# Changes to a minibinder against a RidA family protein

The binder covers a largely helical surface of a RidA family protein from Pseudomonadota, where small nonpolar side chains lie among charged ones, with loops at the edges. It is a 76-residue minibinder that meets this surface mainly through its first and fourth helices. Every structure and binding effect described here comes from a model, and none should be taken as an experimental result.

Target sequence: MSAKPPLSPARVVGNLVFTSGQLARGADGAIVAGGIEAQAKQVMANLAEVLADNGCTPADVVKVTAWLTDASYGAAFNAAYREVFGEPYPARSTVVSGLLAPDALIEVEAIALKP

Starting binder: SERSRAYANAFAAIVELYQKIKKLPSDEEKEAELLRFIEEARAGRDEALGFFYYQFAGESGIVAQVLESMLERLRQ

Modelled complex:
């Protein structure tokens, strides 16, 4: 049995919730098939679930950081992003970067303020 | 906007569901409650999720994926 990675899905400090970076893992733990469109939706769903586990909705998010493996993926990311966030949108950083998990195209983390 | 309110209501309902399910003593009870919630949403009887399904996203949207992910995790 392999060791669990040394991270928490989220940490709470006062009213602030800091999530770990979310990957497009489905229930079986594998990165979902279907390219950036499928992965962006799964990442945003996983993020919403971690937030819900900590009593937060996406409306409570103040900062998002996203890593995409290719600049061309921005439109698909924005489409999934708009399914979760509305105005006022969180502050956001989005950059192109390699990711450590094989097959991952996107990773997203958030900071939320508990109501 | 109407779309933004629909998403906010849907996610608020999901947070309440998550907090309720966490308190149930068994995976069987957790699954039963989650399945009941999903069925009410699909039938349009939960205003927040019914509105979401009827107006904006349906079963291919991220809200549906959150509910499906919760269910699949309980069955693991």
């Amino acid at each position: 049995m392999s060791a669990k990675p040394p991270l928490s899905p989220a940490r709470v400090v006062g009213n602030l919730v800091f999530t770990s970076g979310q990957l497009a893992r489905g229930a079986d733990g594998a990165i979902v098939a279907g390219g950036i469109e499928a992965q962006a939706k799964q990442v945003m769903a996983n993020l919403a679930e971690v937030l819900a586990d900590n009593g937060c909705t996406p409306a409570d998010v103040v900062k998002v950081t996203a890593w995409l493996t290719d600049a061309s993926y921005g439109a698909a990311f924005n489409a999934a992003y708009r399914e979760v966030f509305g105005e006022p949108y969180p502050a956001r950083s989005t950059v192109v970067s390699g990711l450590l998990a094989p097959d991952a195209l996107i990773e997203v983390e958030a900071i939320a303020l508990k109501p | 906007s109407e779309r933004s309110r629909a998403y906010a209501n849907a996610f608020a309902a999901i947070v309440e569901l998550y907090q309720k399910i966490k308190k149930l003593p068994s995976d069987e009870e957790k699954e039963a409650e989650l399945l009941r919630f999903i069925e009410e949403a699909r039938a349009g009887r939960d205003e927040a999720l019914g509105f979401f399904y009827y107006q904006f996203a349906g079963e291919s949207g991220i809200v549906a994926q959150v509910l499906e992910s919760m269910l699949e995790r309980l069955r693991q």

Binder helix 1 runs from the target's Glu83 and Val84 past Ala48 to Ala52 and Asp53, while helix 4 lies across the target's Ala45 and Glu49. Each mutant is made from, and compared with, the working design, meaning the best one so far.

## S4Q, F11V and E72Q

Predicted binding is weaker with S4Q, F11V and E72Q together, and the model cannot place the mutant reliably. In the working design, binder Phe11 rests against the target's Ala48, Thr57, Pro58 and Val84, Ser4 only grazes the target, and Glu72 touches its Ala27. Valine might leave that broad nonpolar patch uncovered, but the three changes cannot be separated.

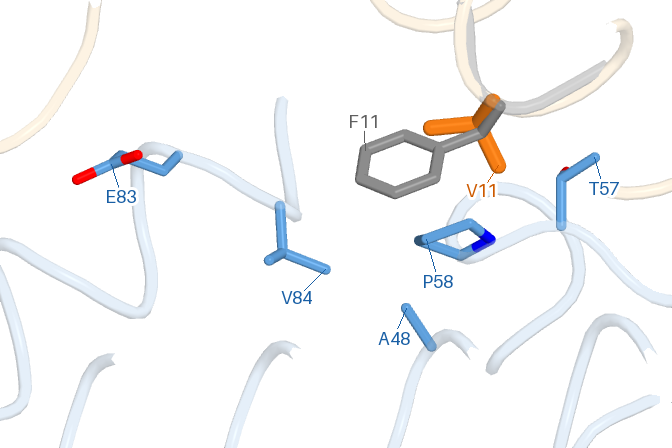
F11V, overlaid on the earlier pose near target Ala48, Thr57, Pro58 and Val84, with the old side chain gray, the new one orange and target residues blue. The close-ups each come from a single predicted structure, whose polar contacts are dashed; the text follows the consensus of the predictions, so the two can differ.

## Y18E

Y18E, in helix 1, is predicted to be deleterious. The binder's Tyr18 lies over the target's Glu49, Ala52 and Asp53, whereas the mutant has no dependable pose. Glutamate would bring a negative charge between acidic side chains, so repulsion is a likely cause.

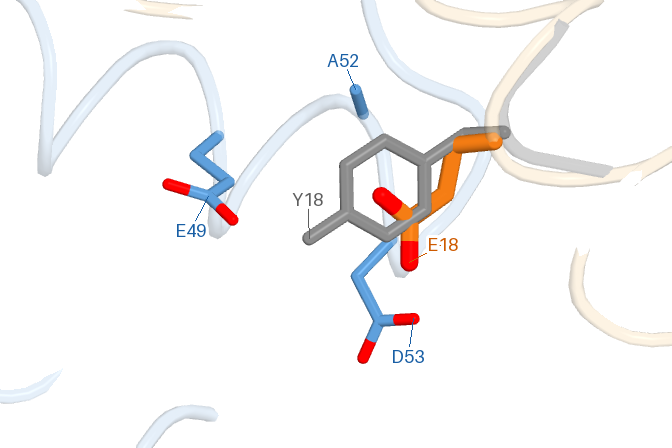
Y18E, overlaid on the earlier pose beside target Glu49, Ala52 and Asp53.

## I14Y

The I14Y mutant is less likely to bind, by the model, which finds no convincing arrangement for it. Binder Ile14, in helix 1, only brushes the target's Ala52. A tyrosine ring may crowd the interface or the binder's own helices, but so faint a contact does not settle the reason.

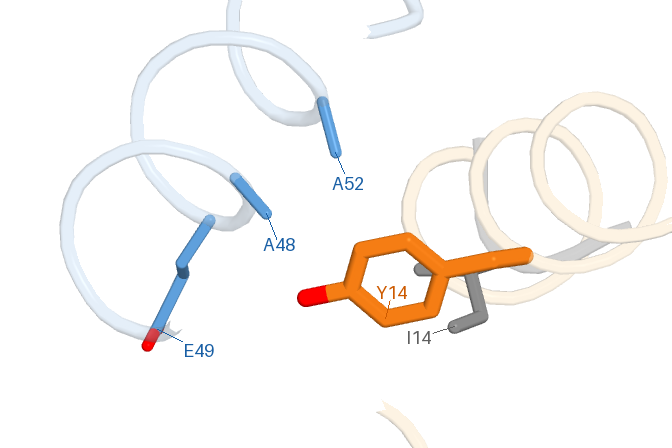
I14Y, with target Ala48, Glu49 and Ala52.

## Y7I

With Y7I, predicted binding is improved. Tyrosine at this helix 1 position leans on the target's Glu83, while isoleucine meets Val84, a better chemical match for an aliphatic side chain. Binder Ser4 also settles against the target's Gly86 and hydrogen-bonds to the backbone of Glu87, suggesting that the smaller residue lets this end of the helix sit closer. The working design takes on Ile7.

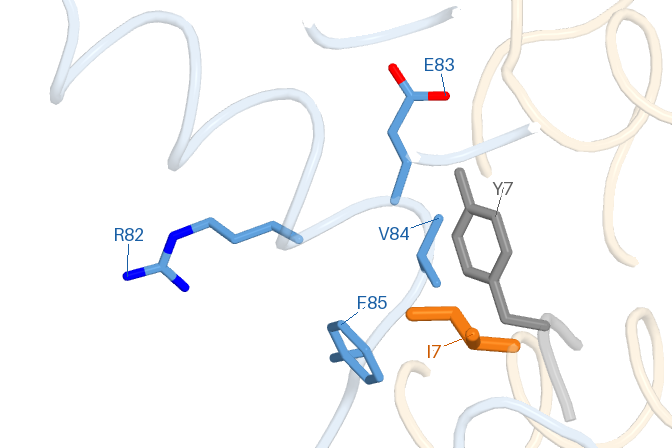
Y7I, with target Arg82, Glu83, Val84 and Phe85.

## I62V

I62V is expected to help. Both side chains at this helix 4 position nestle among the target's Lys41, Met44, Ala45, Ala80, Glu83 and Val84, and the backbone hydrogen bond to Glu83 persists. Binder Gln65 loses its contact with target Lys41. These contacts do not explain the gain, though a tight site may accept one less methylene group more easily. Val62 is carried forward.

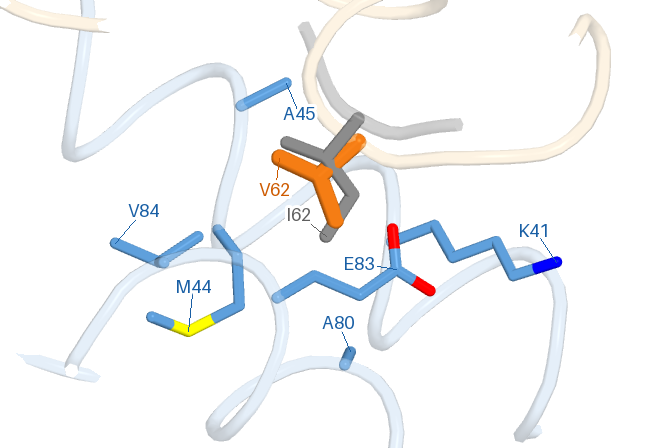
I62V, among target Lys41, Met44, Ala45, Ala80, Glu83 and Val84.

## I7W

Predicted binding is much weaker with I7W. Tryptophan gives up isoleucine's contact with the target's Val84 and lies against Arg82 and Glu83. Binder Arg3 loses its hydrogen bond to the backbone of target Arg82, and Ser4 lets go of Gly86 and Glu87. As with tyrosine, a large ring seems to hold the start of helix 1 away from the target.

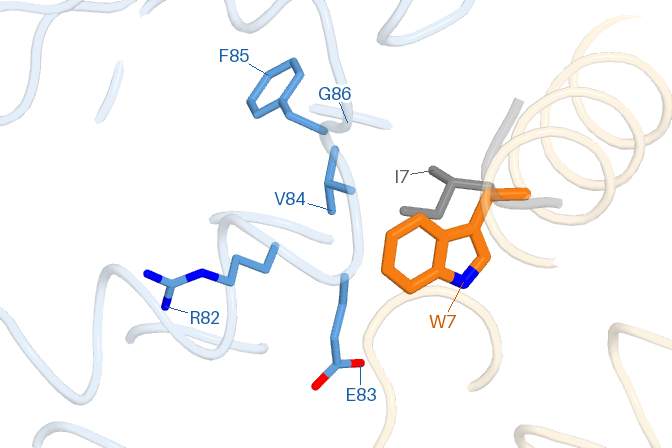
I7W, beside the target stretch from Arg82 to Gly86.

## Y18K

Y18K is predicted to be beneficial. Lysine keeps tyrosine's contact with the target's Ala52 and forms salt bridges with Glu49 and Asp53. Binder Val15 loses touch with target Gly55 and Thr57, and Gln19 drops its hydrogen bond to the Ala52 backbone. Charge pairing apparently outweighs those losses, consistent with the opposite result for glutamate. Lys18 joins the working design.

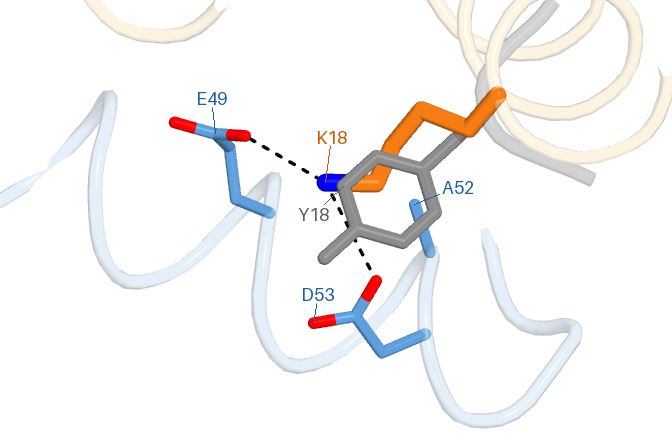
Y18K, with target Glu49, Ala52 and Asp53.

## F11K

F11K is expected to hurt badly, and the complex can no longer be modelled with confidence. The binder's phenylalanine covers the target's Ala48, Thr57, Pro58 and Val84. Lysine would replace a flat hydrophobic face with a flexible chain and probably force a charge into mostly nonpolar surroundings.

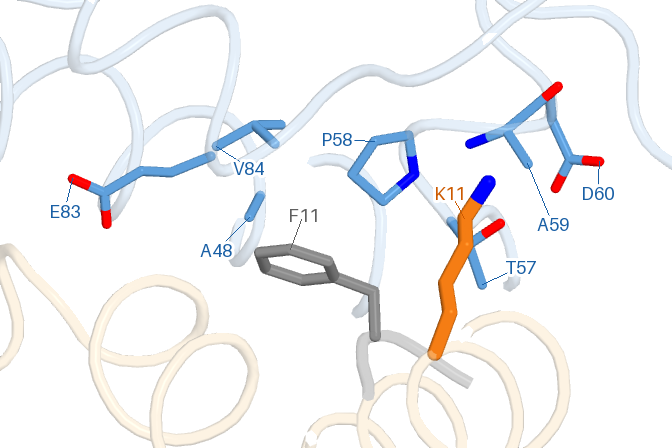
F11K, overlaid on the earlier pose near target Ala48, Thr57, Pro58, Asp60, Glu83 and Val84.

## V62I

Restoring isoleucine with V62I reduces predicted binding. Its target neighbours and backbone hydrogen bond are the same as valine's. Elsewhere, binder Ser69 switches its hydrogen bond from target Gln42 to Glu49, Glu72 replaces Arg73 against target Ala27, and Val15 regains target Gly55. These shifts offer no clear cause, but the preference for valine holds with Lys18 present, and Val62 stays.

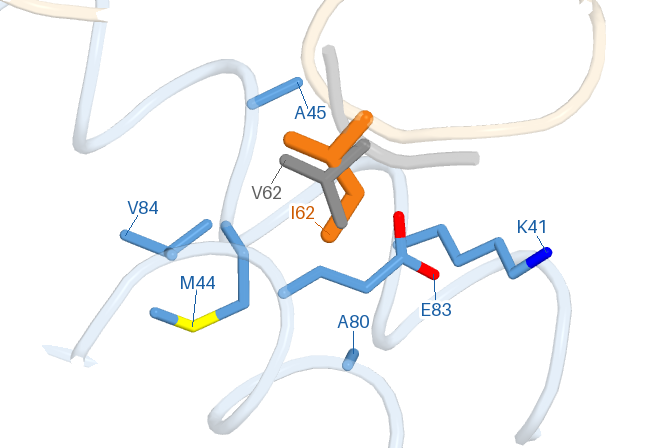
V62I, among target Lys41, Met44, Ala45, Ala80, Glu83 and Val84.

## K18S, S60Y and V62K

Combining K18S, S60Y and V62K makes binding far less likely, by the model, and leaves the pose uncertain. Serine at binder position 18 cannot form lysine's salt bridges. Tyrosine adds bulk at loop position 60, whose backbone hydrogen-bonds to the target's Lys41, and lysine at 62 puts a charge into a site lined partly by target Met44 and Val84. Any of these could contribute.

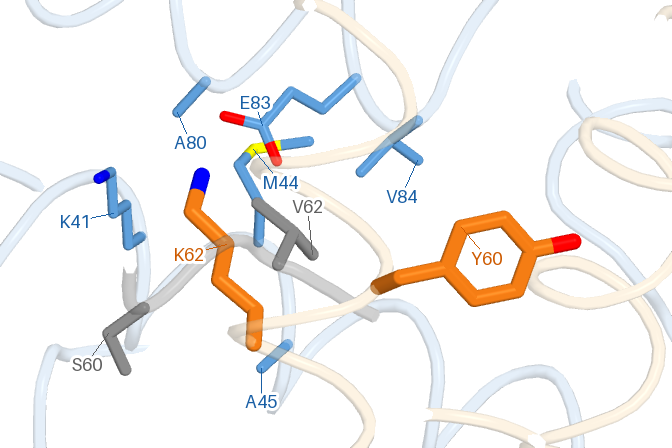
V62K and S60Y, overlaid on the earlier pose near target Lys41, Met44, Ala45, Glu83 and Val84.

## Q65I

Predicted binding is stronger with Q65I. Glutamine in helix 4 hydrogen-bonds to the target's Gln42 and touches Ala45, whereas isoleucine lies against Ala45 and Lys41. Binder Ser69 also loses its bond to Gln42, and Glu72 takes over from Arg73 and Gln76 at target Ala27. Covering alanine and the hydrocarbon stem of lysine is plausibly worth more than exposed hydrogen bonds that compete with water. Ile65 is kept.

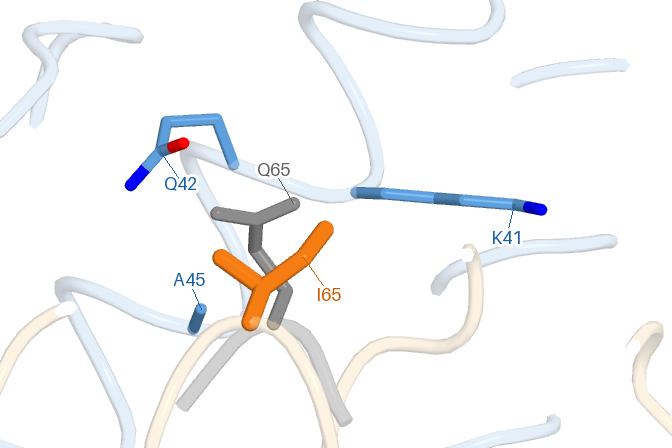
Q65I, with target Lys41, Gln42 and Ala45.

## S4A

S4A is predicted to be roughly neutral. Alanine still touches the target's Gly86 but loses serine's hydrogen bond to the Glu87 backbone, while binder Gln76 gains one to the backbone of target Ala27. The serine bond may be worth little, or its loss may be offset. The working design retains Ser4.

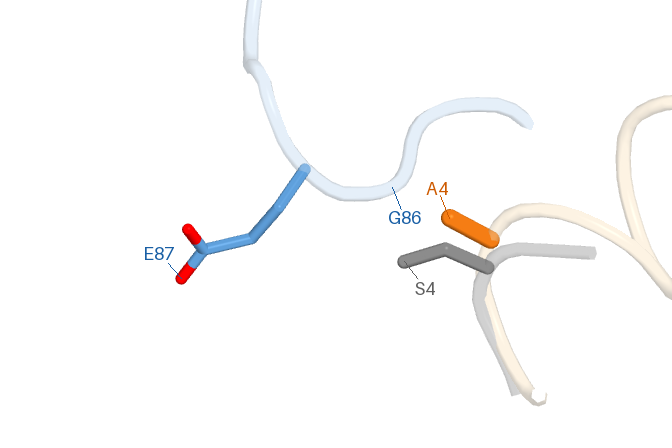
S4A, beside target Gly86 and Glu87.

## F11H

Predicted binding is reduced by F11H. Histidine stays against the target's Pro58 and Val84 and adds a hydrogen bond to the Glu83 backbone, but loses phenylalanine's contact with Ala48. The smaller, more polar ring appears to cover this patch less well, which fits the result for lysine.

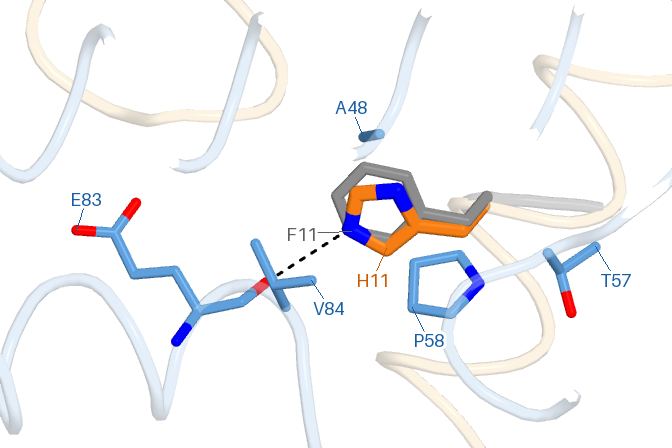
F11H, with target Ala48, Thr57, Pro58, Glu83 and Val84.

## R3E, A13I and F56L

Together, R3E, A13I and F56L are predicted to be strongly deleterious. Binder Glu3 lacks arginine's hydrogen bond to the backbone of target Arg82, and Leu56 in helix 3 lacks phenylalanine's contact with target Glu83. Position 13 makes no lasting target contact with either residue. Binder Val62 and Val66 also lose target Lys41 and Glu49, respectively. The loosening is widespread and cannot be assigned to one change.

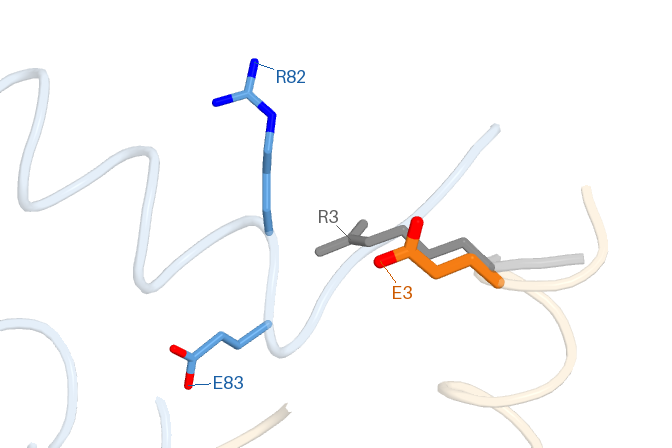
R3E, with target Arg82 and Glu83.

## V15A, A32R and S69T

The mutant with V15A, A32R and S69T is more likely to bind, by the model. Binder Ala15 keeps valine's contact with the target's Ala52 but not Thr57, and position 32, in helix 2, stays clear of the target. Where binder Ser69 only skims target Gln42 and Glu49, threonine hydrogen-bonds to Gln42 and touches Ala27. Binder Arg73 also replaces Glu72 against Ala27. Threonine's hydroxyl and methyl groups suit this mixed surface, but its share of the gain is unknown. All three changes are carried forward.

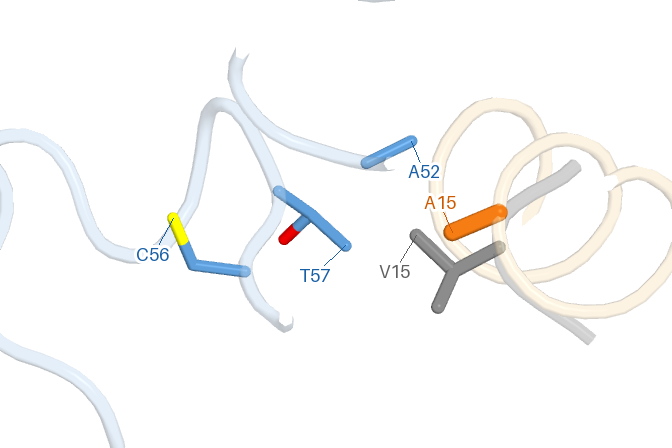
V15A, with target Ala52, Cys56 and Thr57.

## V66N

V66N weakens predicted binding. Valine in helix 4 sits against the target's Ala45 and Glu49, while asparagine makes only glancing contact with these and Ala48. The polar amide probably gives up hydrophobic packing without finding a hydrogen-bond partner in return.

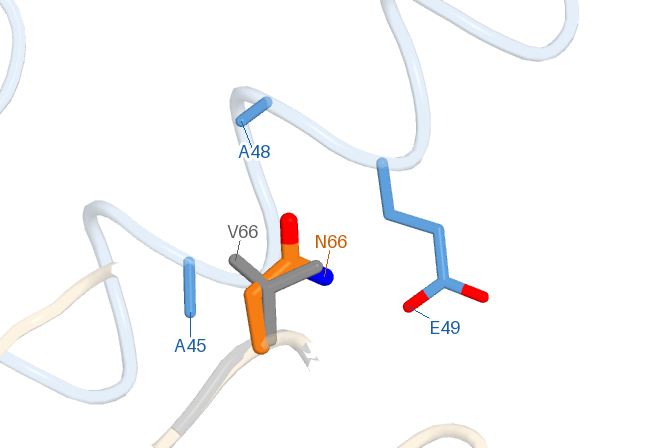
V66N, with target Ala45, Ala48 and Glu49.

## K18G

K18G is expected to hurt. Glycine loses lysine's salt bridges to the target's Glu49 and Asp53 and makes no persistent contact of its own. Binder Lys22 pairs with Asp53, apparently without making up the difference. Glycine may also destabilize helix 1.

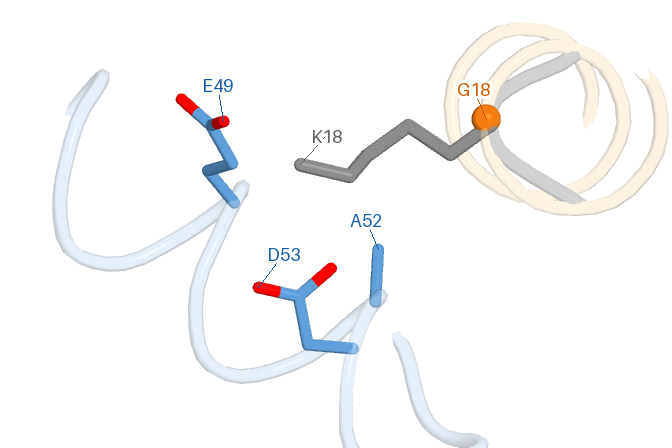
K18G, with target Glu49, Ala52 and Asp53.

## The resulting design

The best design overall carries Y7I, V15A, Y18K, A32R, I62V, Q65I and S69T. Its predicted binding is far stronger than that of the starting binder, and its interface is modelled with confidence.

Final binder: SERSRAIANAFAAIAELKQKIKKLPSDEEKERELLRFIEEARAGRDEALGFFYYQFAGESGVVAIVLETMLERLRQ

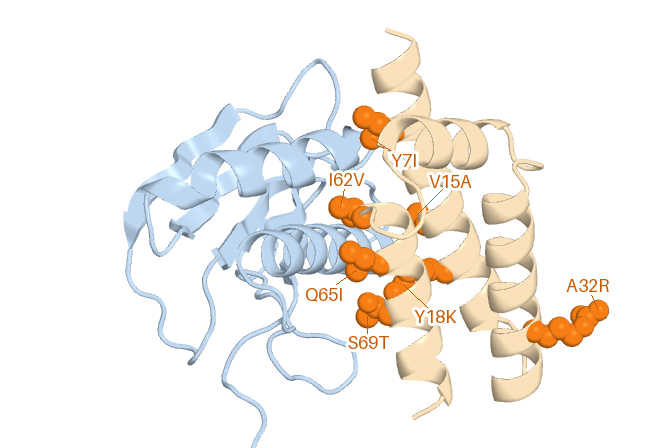
The whole final complex, with the target pale blue, the binder pale orange and side chains that differ from the start as orange spheres.

## What this target wants from a binder

The predictions favor close nonpolar packing with a well-placed positive charge. On binder helix 1, that means a compact aliphatic residue such as Ile7 against the target's Val84, and the hydrophobic ring of Phe11 over Ala48, Pro58 and Val84. Binder Lys18 supplies the charge, pairing with the target's Glu49 and Asp53.

On binder helix 4, the model prefers branched hydrophobic side chains around the target's Ala45: valine over isoleucine at 62, isoleucine at 65 and valine at 66. Binder Thr69 and Arg73 extend the interface to target Ala27, Gln42 and Glu49, though neither is tested alone. Position 4 accepts serine or alanine.

The predictions argue against large aromatic residues at binder position 7, tyrosine at 14, polar or charged residues at 11, glutamate or glycine at 18, and asparagine at 66. At positions 11 and 65, covering nonpolar surface appears to matter more than making a hydrogen bond.